# Editing a nanobody against a Bacteroidota HMA domain

The surface covered by this nanobody was an acidic patch of loops and strands, with a few hydrophobic side chains among the charges. It belongs to an HMA domain-containing protein from Bacteroidota.

Target sequence: MIEVFKTNVREASASIILVQKLLEHYPKSRISFDLEDCDRILRIEQKDVCPKKVSSVLAELGYFCEVLED

Starting nanobody: QVQLQESGGGLVQAGGSLRLSCAASGRTSSIEVMGWFRQAPGKEREFVAAIRLIRGSTYDADSVKGRFAISRDNAKNTVYLQMNSLKPEDTAVYYCAASKLYRLSRREEDYDYWGQGTQVTVSS

Predicted complex (target, then binder):
């Protein structure tokens, strides 16, 4: 299962830190940012991703995160 | 393989409107994003708009923001470009493009499939 989020992350350095923090919650997942995407998307490949928890992790560093719905 | 066929181009007066269509056929299930580019005579091809087919999010180039709107009809494997408040500088060949990448991209190198183009001419 893949969850995709729109973000306002602009810098590669921030994305690296956020991936490390998200791995604390989803240690076996594949997590990546695509900063070349117009929505600067975050992808998380795992079962049962909680969008609220993902948003909280990003908010701790001052970033927004919104799930892209089907 | 995926084939893209544009339609809806033509001659229109400044201030007018036009709707372009792009129908996709073939292995369309592999397509994640579709978009429009345009090329005026003597210029490089430039990005106009793109849409994610499943999730529906869009991005418009600054030069057309507020005037053009991209949309899709997944049942028909078709995307549209509604062009309003047309200006002579919108005159170009408009190309439909499709990508297997999930990236909502402004870069033409990220698109795998291209239509042959449809001419839009805006007279003053």
């Amino acid at each position: 299962m893949i969850e995709v989020f729109k973000t306002n992350v602009r810098e590669a350095s921030a994305s690296i830190i956020l991936v490390q923090k998200l791995l604390e919650h989803y240690p076996k997942s594949r997590i990546s940012f695509d900063l070349e995407d117009c929505d600067r998307i975050l992808r998380i490949e795992q079962k049962d991703v909680c969008p609220k928890k993902v948003s909280s992790v990003l908010a701790e560093l001052g970033y927004f995160c919104e799930v892209l719905e089907d | 393989q995926v084939q893209l066929q544009e339609s809806g181009g033509g001659l229109v007066q400044a201030g007018g409107s036009l709707r372009l269509s792009c129908a996709a056929s073939g292995r369309t299930s592999s397509i994640e994003v579709m978009g429009w580019f345009r090329q005026a005579p003597g210029k490089e091809r430039e990005f106009v708009a793109a849409i994610r087919l499943i999730r529906g999010s869009t991005y418009d180039a600054d030069s057309v923001k507020g005037r053009f709107a991209i949309s899709r009809d997944n049942a028909k494997n078709t995307v549209y470009l509604q062009m309003n408040s047309l200006k002579p500088e919108d005159t170009a060949v408009y190309y439909c493009a499709a990508s297997k990448l999930y990236r909502l991209s402004r870069r033409e190198e990220d698109y795998d499939y291209w239509g042959q183009g449809t001419q839009v001419t805006v007279s003053s």

Residues are numbered sequentially along each chain, not by an antibody scheme. All structures and binding changes came from computer modelling, and none was measured.

At the start, the binder's CDR2 loop reached target Asp37, Cys38 and Asp39, along with Val4 and the tail from Leu68 to Asp70. Its CDR3 loop lay along the target's Asp34 to Cys38 stretch and touched Val4 and Ile41.

## Round 1: Ser57Gly/Tyr102Asp

Ser57Gly/Tyr102Asp was predicted to be a better binder and became the best design so far. In CDR3, Tyr102 had rested against target Val4 and Ile41, whereas aspartate formed a salt bridge and a backbone hydrogen bond with target Arg43. In CDR2, glycine gave up a faint touch on target Asp39. The new charge pair may have helped, although binder Arg52 now sat near the like-charged Arg43.

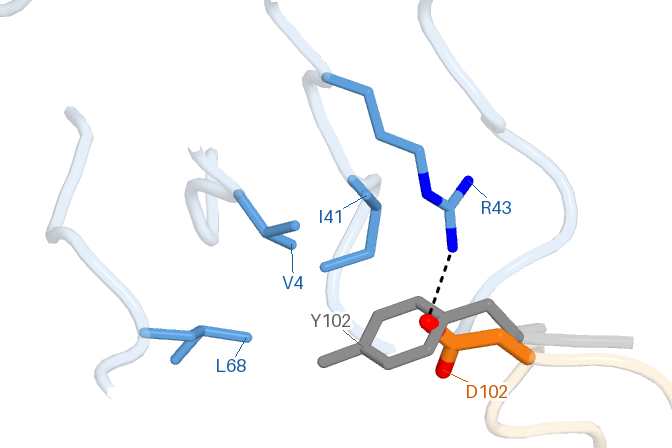
Tyr102Asp beside target Val4, Ile41 and Arg43, with the old side chain gray, the new one orange and target residues blue. Each close-up shows one of several predicted models, with close polar atoms joined by dashes; the description keeps to bonds found in a majority of the models.

## Round 2: Ile54Leu/Arg55Tyr

Ile54Leu/Arg55Tyr weakened modelled binding relative to the best design so far. In CDR2, Leu54 leaned more firmly on target Asp70. Tyr55 lay along the target's tail but lost arginine's contact with Val4 and its hydrogen bond to the Leu68 backbone. Either edit could have been responsible.

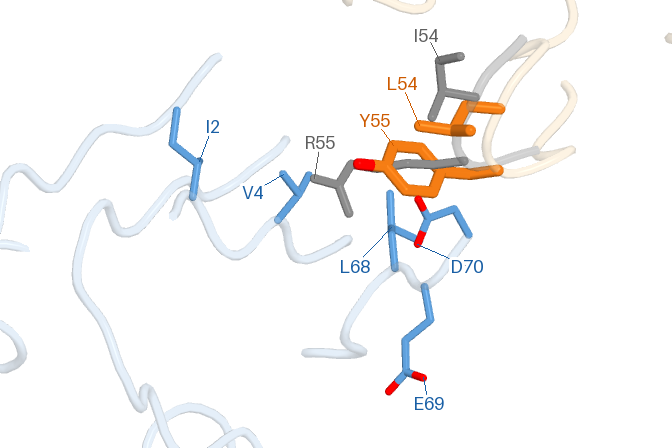
Ile54Leu and Arg55Tyr near target Val4, Leu68, Glu69 and Asp70.

## Round 3: Gly57Ser/Asp102Tyr/Asp112Asn

In the Gly57Ser/Asp102Tyr/Asp112Asn variant, predicted recognition of the target was far poorer. The first two edits undid round 1, trading the salt bridge with target Arg43 for tyrosine's old packing. Binder residue 112 made no lasting contact in either form, so the contacts left any role for it unexplained.

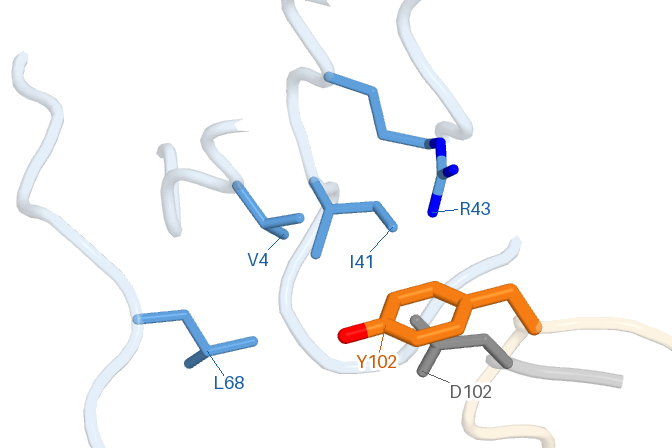
Asp102Tyr beside target Val4, Ile41 and Arg43.

## Round 4: Leu104Met/Arg107Tyr

With Leu104Met/Arg107Tyr, both in CDR3, computed binding suffered. Methionine kept leucine's backbone hydrogen bonds to target Asp37 and Cys38 and its packing against Cys38. Uncharged Tyr107 lost the salt bridge to target Glu36, which seemed the likelier cause.

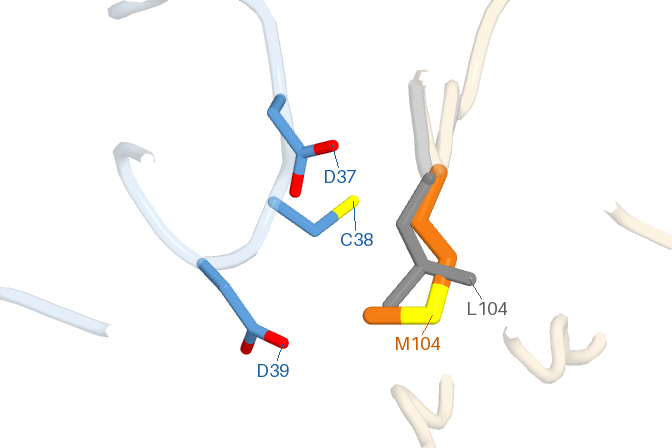
Leu104Met against target Asp37, Cys38 and Asp39.

## Round 5: Arg103His/Leu104Asp

Arg103His/Leu104Asp sharply lowered predicted affinity, and the model could not place the binder reliably. Arg103 in CDR3 had paired with target Asp34 and lain across Glu36 and Asp37. Histidine is shorter and mostly neutral, while Asp104 would bring negative charge to an already acidic loop.

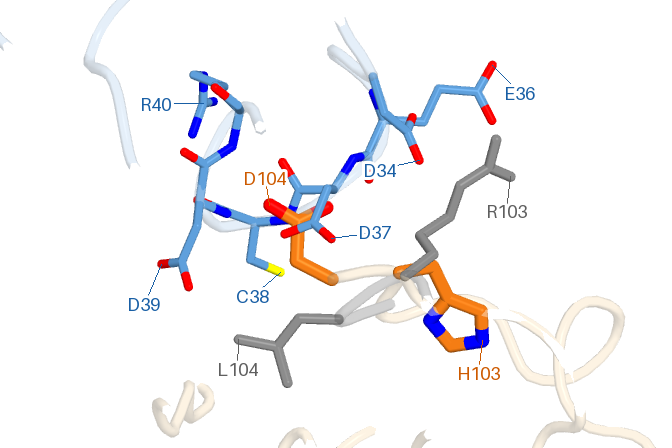
Arg103His and Leu104Asp, overlaid on the earlier pose, near target Asp34 and Glu36 to Asp39.

## Round 6: Arg55Ser/Arg103Lys

The computed outcome of Arg55Ser/Arg103Lys was strongly negative for binding, with no trustworthy arrangement of the complex. Serine was probably too short to cover the target's tail. Lysine kept the charge at 103, but lacks the flat, branched tip that arginine had offered target Asp34.

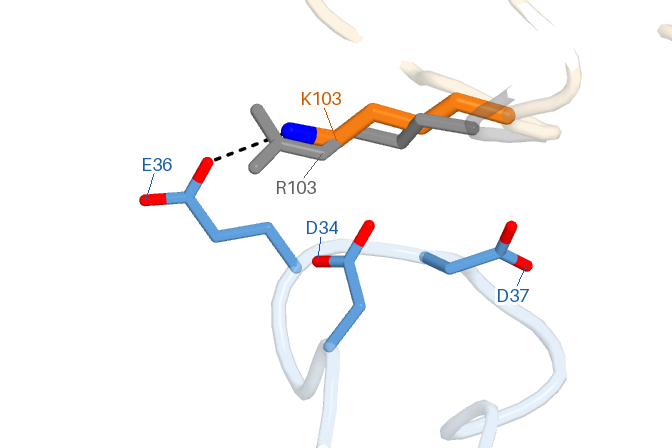
Arg103Lys near target Asp34, Glu36 and Asp37.

## Round 7: Gly57Ser/Arg107Lys

Gly57Ser/Arg107Lys was probably a better binder, according to the model, and was carried forward. Ser57 now hydrogen-bonded to target Asp39, where glycine had offered nothing, and Lys107 preserved the salt bridge to target Glu36. The added bond was a plausible source of the gain, though neither edit was tested alone.

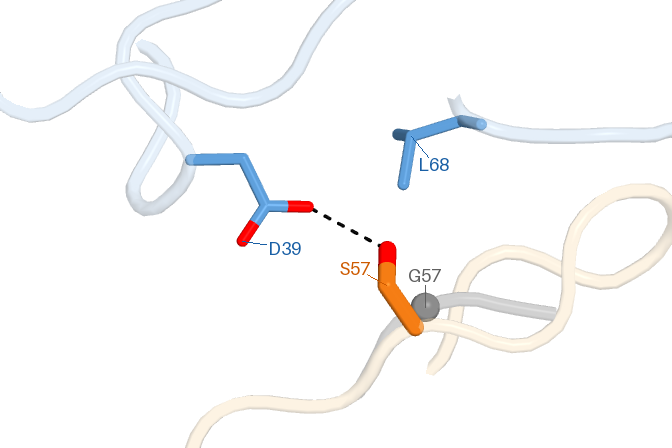
Gly57Ser near target Asp39 and Leu68.

## Round 8: Ser57Leu/Leu104Ala

Ser57Leu/Leu104Ala greatly weakened predicted binding and left the binder's position uncertain. Leucine at 57 could not supply serine's hydrogen bond to target Asp39, and alanine at 104 offered less surface to target Cys38. Both changes may have contributed.

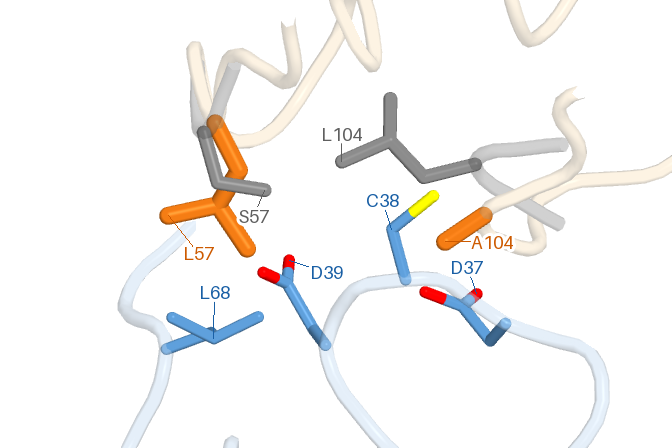
Ser57Leu and Leu104Ala, overlaid on the earlier pose, near target Asp37, Cys38, Asp39 and Leu68.

## Round 9: Arg55Lys/Arg103Thr

In the Arg55Lys/Arg103Thr variant, modelled recognition was much poorer, and no dependable complex emerged. In the best design so far, these arginines formed salt bridges with target Asp70 and Asp34, respectively. Lysine could in principle keep its bridge, but short, neutral threonine could not.

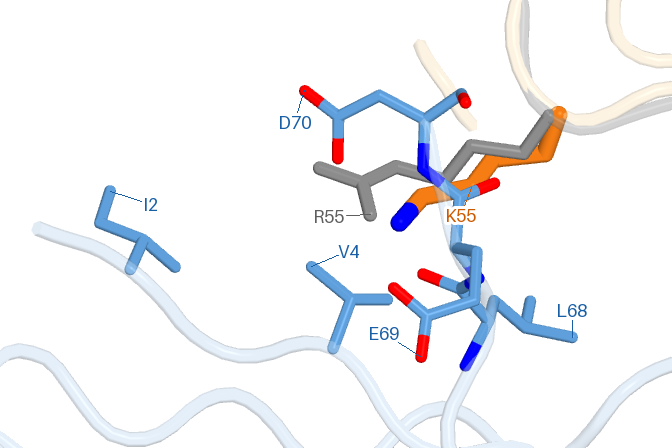
Arg55Lys, overlaid on the earlier pose, near target Val4 and Leu68 to Asp70.

## Round 10: Ile54Leu/Leu104Ala

With Ile54Leu/Leu104Ala, predicted binding suffered badly. Leu54 lost isoleucine's contact with target Asp70, and binder Arg52 and Arg55 slipped off target Ile41 and Val4, although binder Tyr59 gained a hydrogen bond to target Asp39. Ala104 kept its backbone bonds and still touched target Cys38, so the contacts explained the large drop only in part.

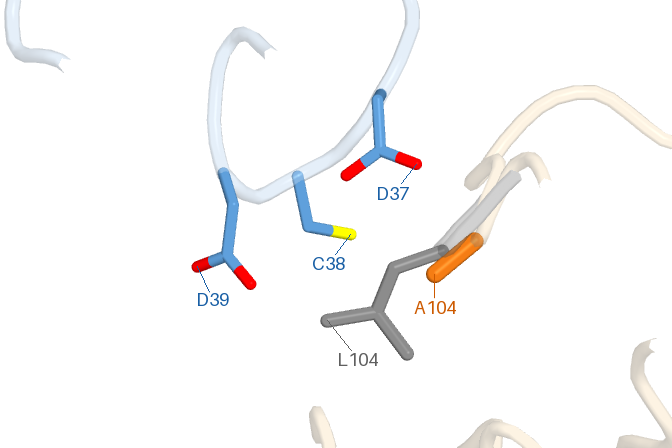
Leu104Ala against target Asp37, Cys38 and Asp39.

## Round 11: Tyr59Phe/Arg106Lys

Tyr59Phe/Arg106Lys lowered expected affinity far below that of the best design so far. Residue 59 in CDR2 and residue 106 in CDR3 both still touched target Cys38, but the binder shifted on the target. The tyrosine hydroxyl or the arginine tip may have helped set its orientation.

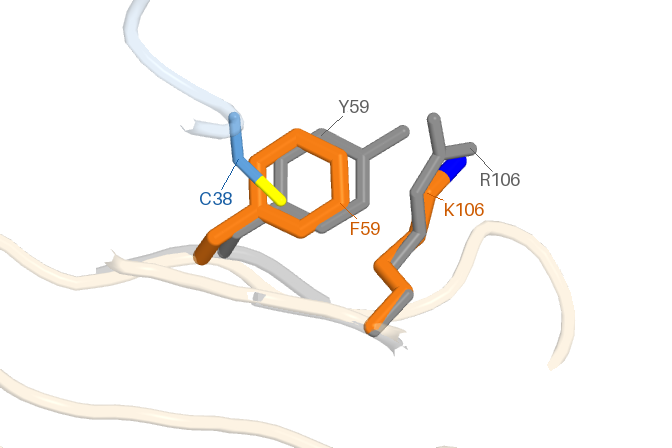
Tyr59Phe and Arg106Lys around target Cys38.

## Round 12: Glu32Gln/Arg55Tyr/Asp102Leu

The computed outcome of Glu32Gln/Arg55Tyr/Asp102Leu was positive for binding, and all three edits were kept. Leu102 exchanged the bonds to target Arg43 for packing against Val4 and Ile41. Tyr55 gave up arginine's polar bonds but covered target Val4 and Leu68 to Asp70. Binder Arg52 no longer sat near target Arg43, and binder Ser57 lost its hydrogen bond.

Gln32, in CDR1, had no steady contact, but removed a negative charge from a binder facing an acidic surface. Tyr55 had lost in round 2, where it missed Val4, so its value may have depended on the accompanying edits.

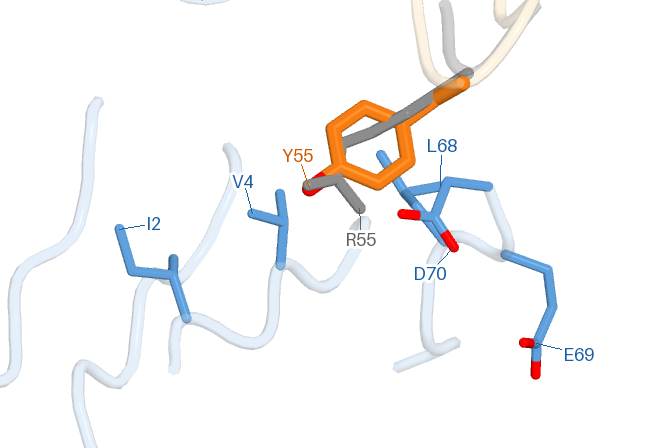
Arg55Tyr beside target Val4, Leu68, Glu69 and Asp70.

## Round 13: Arg52Tyr/Ser57Met

Arg52Tyr/Ser57Met was predicted to be a much worse binder, with no clear placement on the target. Arg52 in CDR2 had formed salt bridges with target Asp37 and Asp39, which tyrosine cannot do. Methionine also added bulk where Ser57 had only grazed the target.

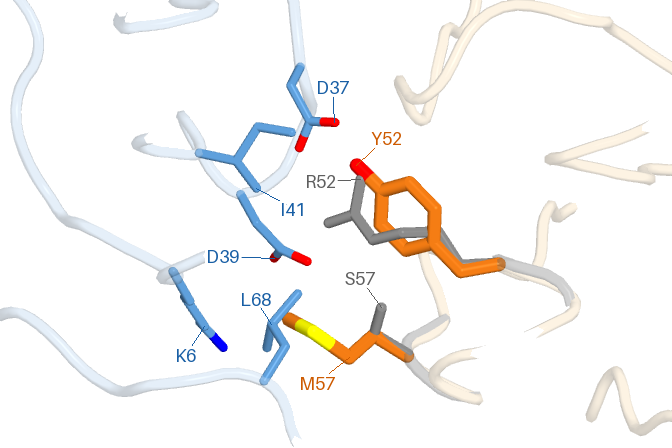
Arg52Tyr and Ser57Met, overlaid on the earlier pose, near target Asp37, Asp39, Ile41 and Leu68.

## Round 14: Tyr55Asn/Leu104Tyr

Tyr55Asn/Leu104Tyr markedly weakened modelled binding, and the complex could not be predicted with confidence. Asparagine removed the ring covering the target's tail. Tyrosine at 104 may have crowded the spot where the binder's backbone met target Asp37 and Cys38.

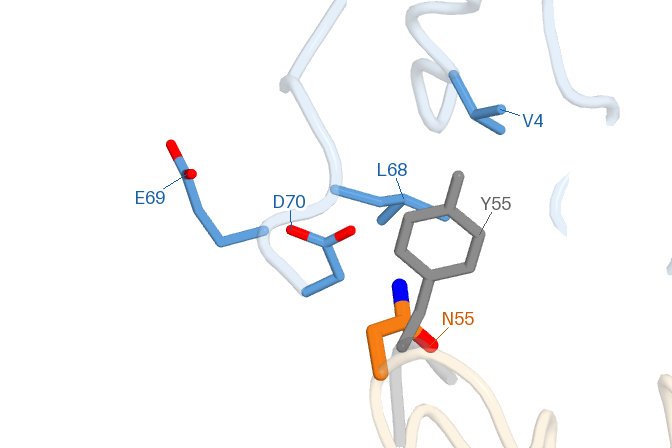
Tyr55Asn, overlaid on the earlier pose, near target Val4 and Leu68 to Asp70.

## Round 15: Tyr55Phe/Leu104Trp/Lys107Asn

In the Tyr55Phe/Leu104Trp/Lys107Asn variant, computed recognition was far poorer and the binding geometry unresolved. Phenylalanine kept the ring at 55, making it the mildest edit. Bulky tryptophan beside target Cys38 and the loss of the charge facing target Glu36 were stronger suspects.

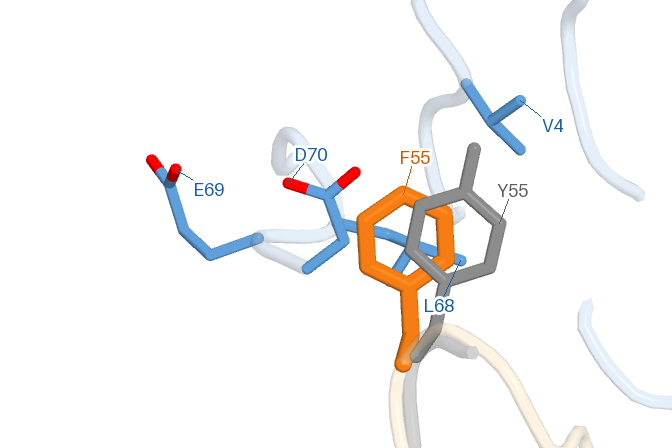
Tyr55Phe, overlaid on the earlier pose, near target Val4 and Leu68 to Asp70.

## Round 16: Tyr55Val/Tyr59Asn/Arg103Asn

With Tyr55Val/Tyr59Asn/Arg103Asn, predicted binding suffered heavily, and the model found no convincing fit. The edits removed the rings lying on the target's tail and on Cys38, as well as the charge paired with target Asp34. Their separate costs could not be told apart.

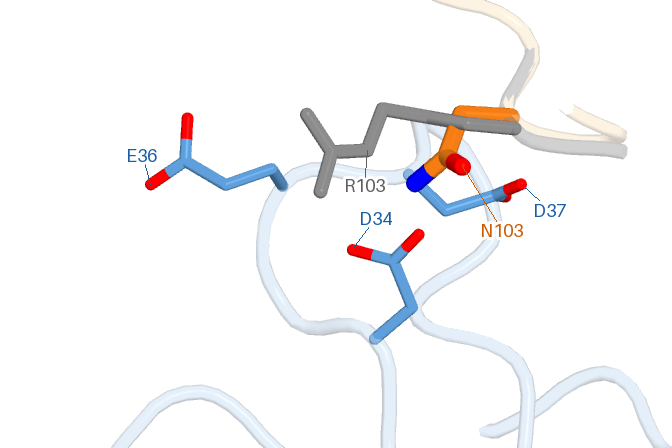
Arg103Asn, overlaid on the earlier pose, near target Asp34, Glu36 and Asp37.

## The final design

The best design overall came from round 12. It differed from the start by Glu32Gln/Arg55Tyr/Tyr102Leu/Arg107Lys, had a confidently modelled interface and was predicted to bind far better.

Final sequence: QVQLQESGGGLVQAGGSLRLSCAASGRTSSIQVMGWFRQAPGKEREFVAAIRLIYGSTYDADSVKGRFAISRDNAKNTVYLQMNSLKPEDTAVYYCAASKLLRLSRKEEDYDYWGQGTQVTVSS

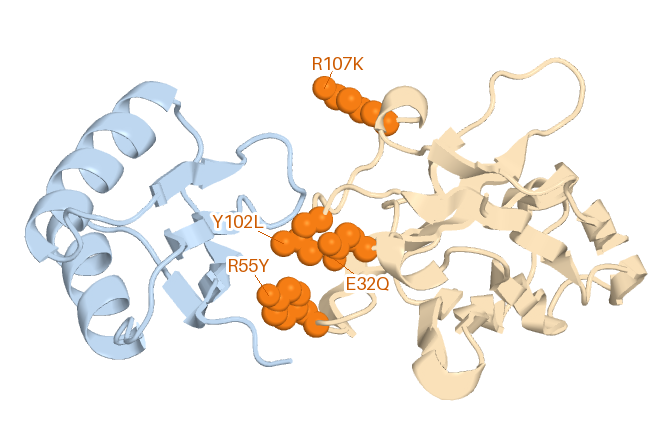
The whole final complex, with the target pale blue, the binder pale orange and the side chains that differ from the start as orange spheres.

## What this target wants from a binder

The predictions favored positive charges facing the acidic loop: binder Arg52 for target Asp37 and Asp39, Arg103 for Asp34, and lysine or arginine at 107 for Glu36. Every variant that replaced Arg103 fared far worse, even with lysine, though each carried other edits.

Around target Cys38, they favored binder Tyr59, Arg106 and a medium-sized hydrophobic Leu104, whose backbone bonded to the loop. For target Val4, Ile41 and the tail, they preferred binder Leu102 together with Tyr55 and Ile54, while small serine suited position 57.

The changes to avoid, inferred from combined edits, were removing those positive charges, shortening residue 55, enlarging residue 57, and placing a tiny, acidic or aromatic side chain at 104.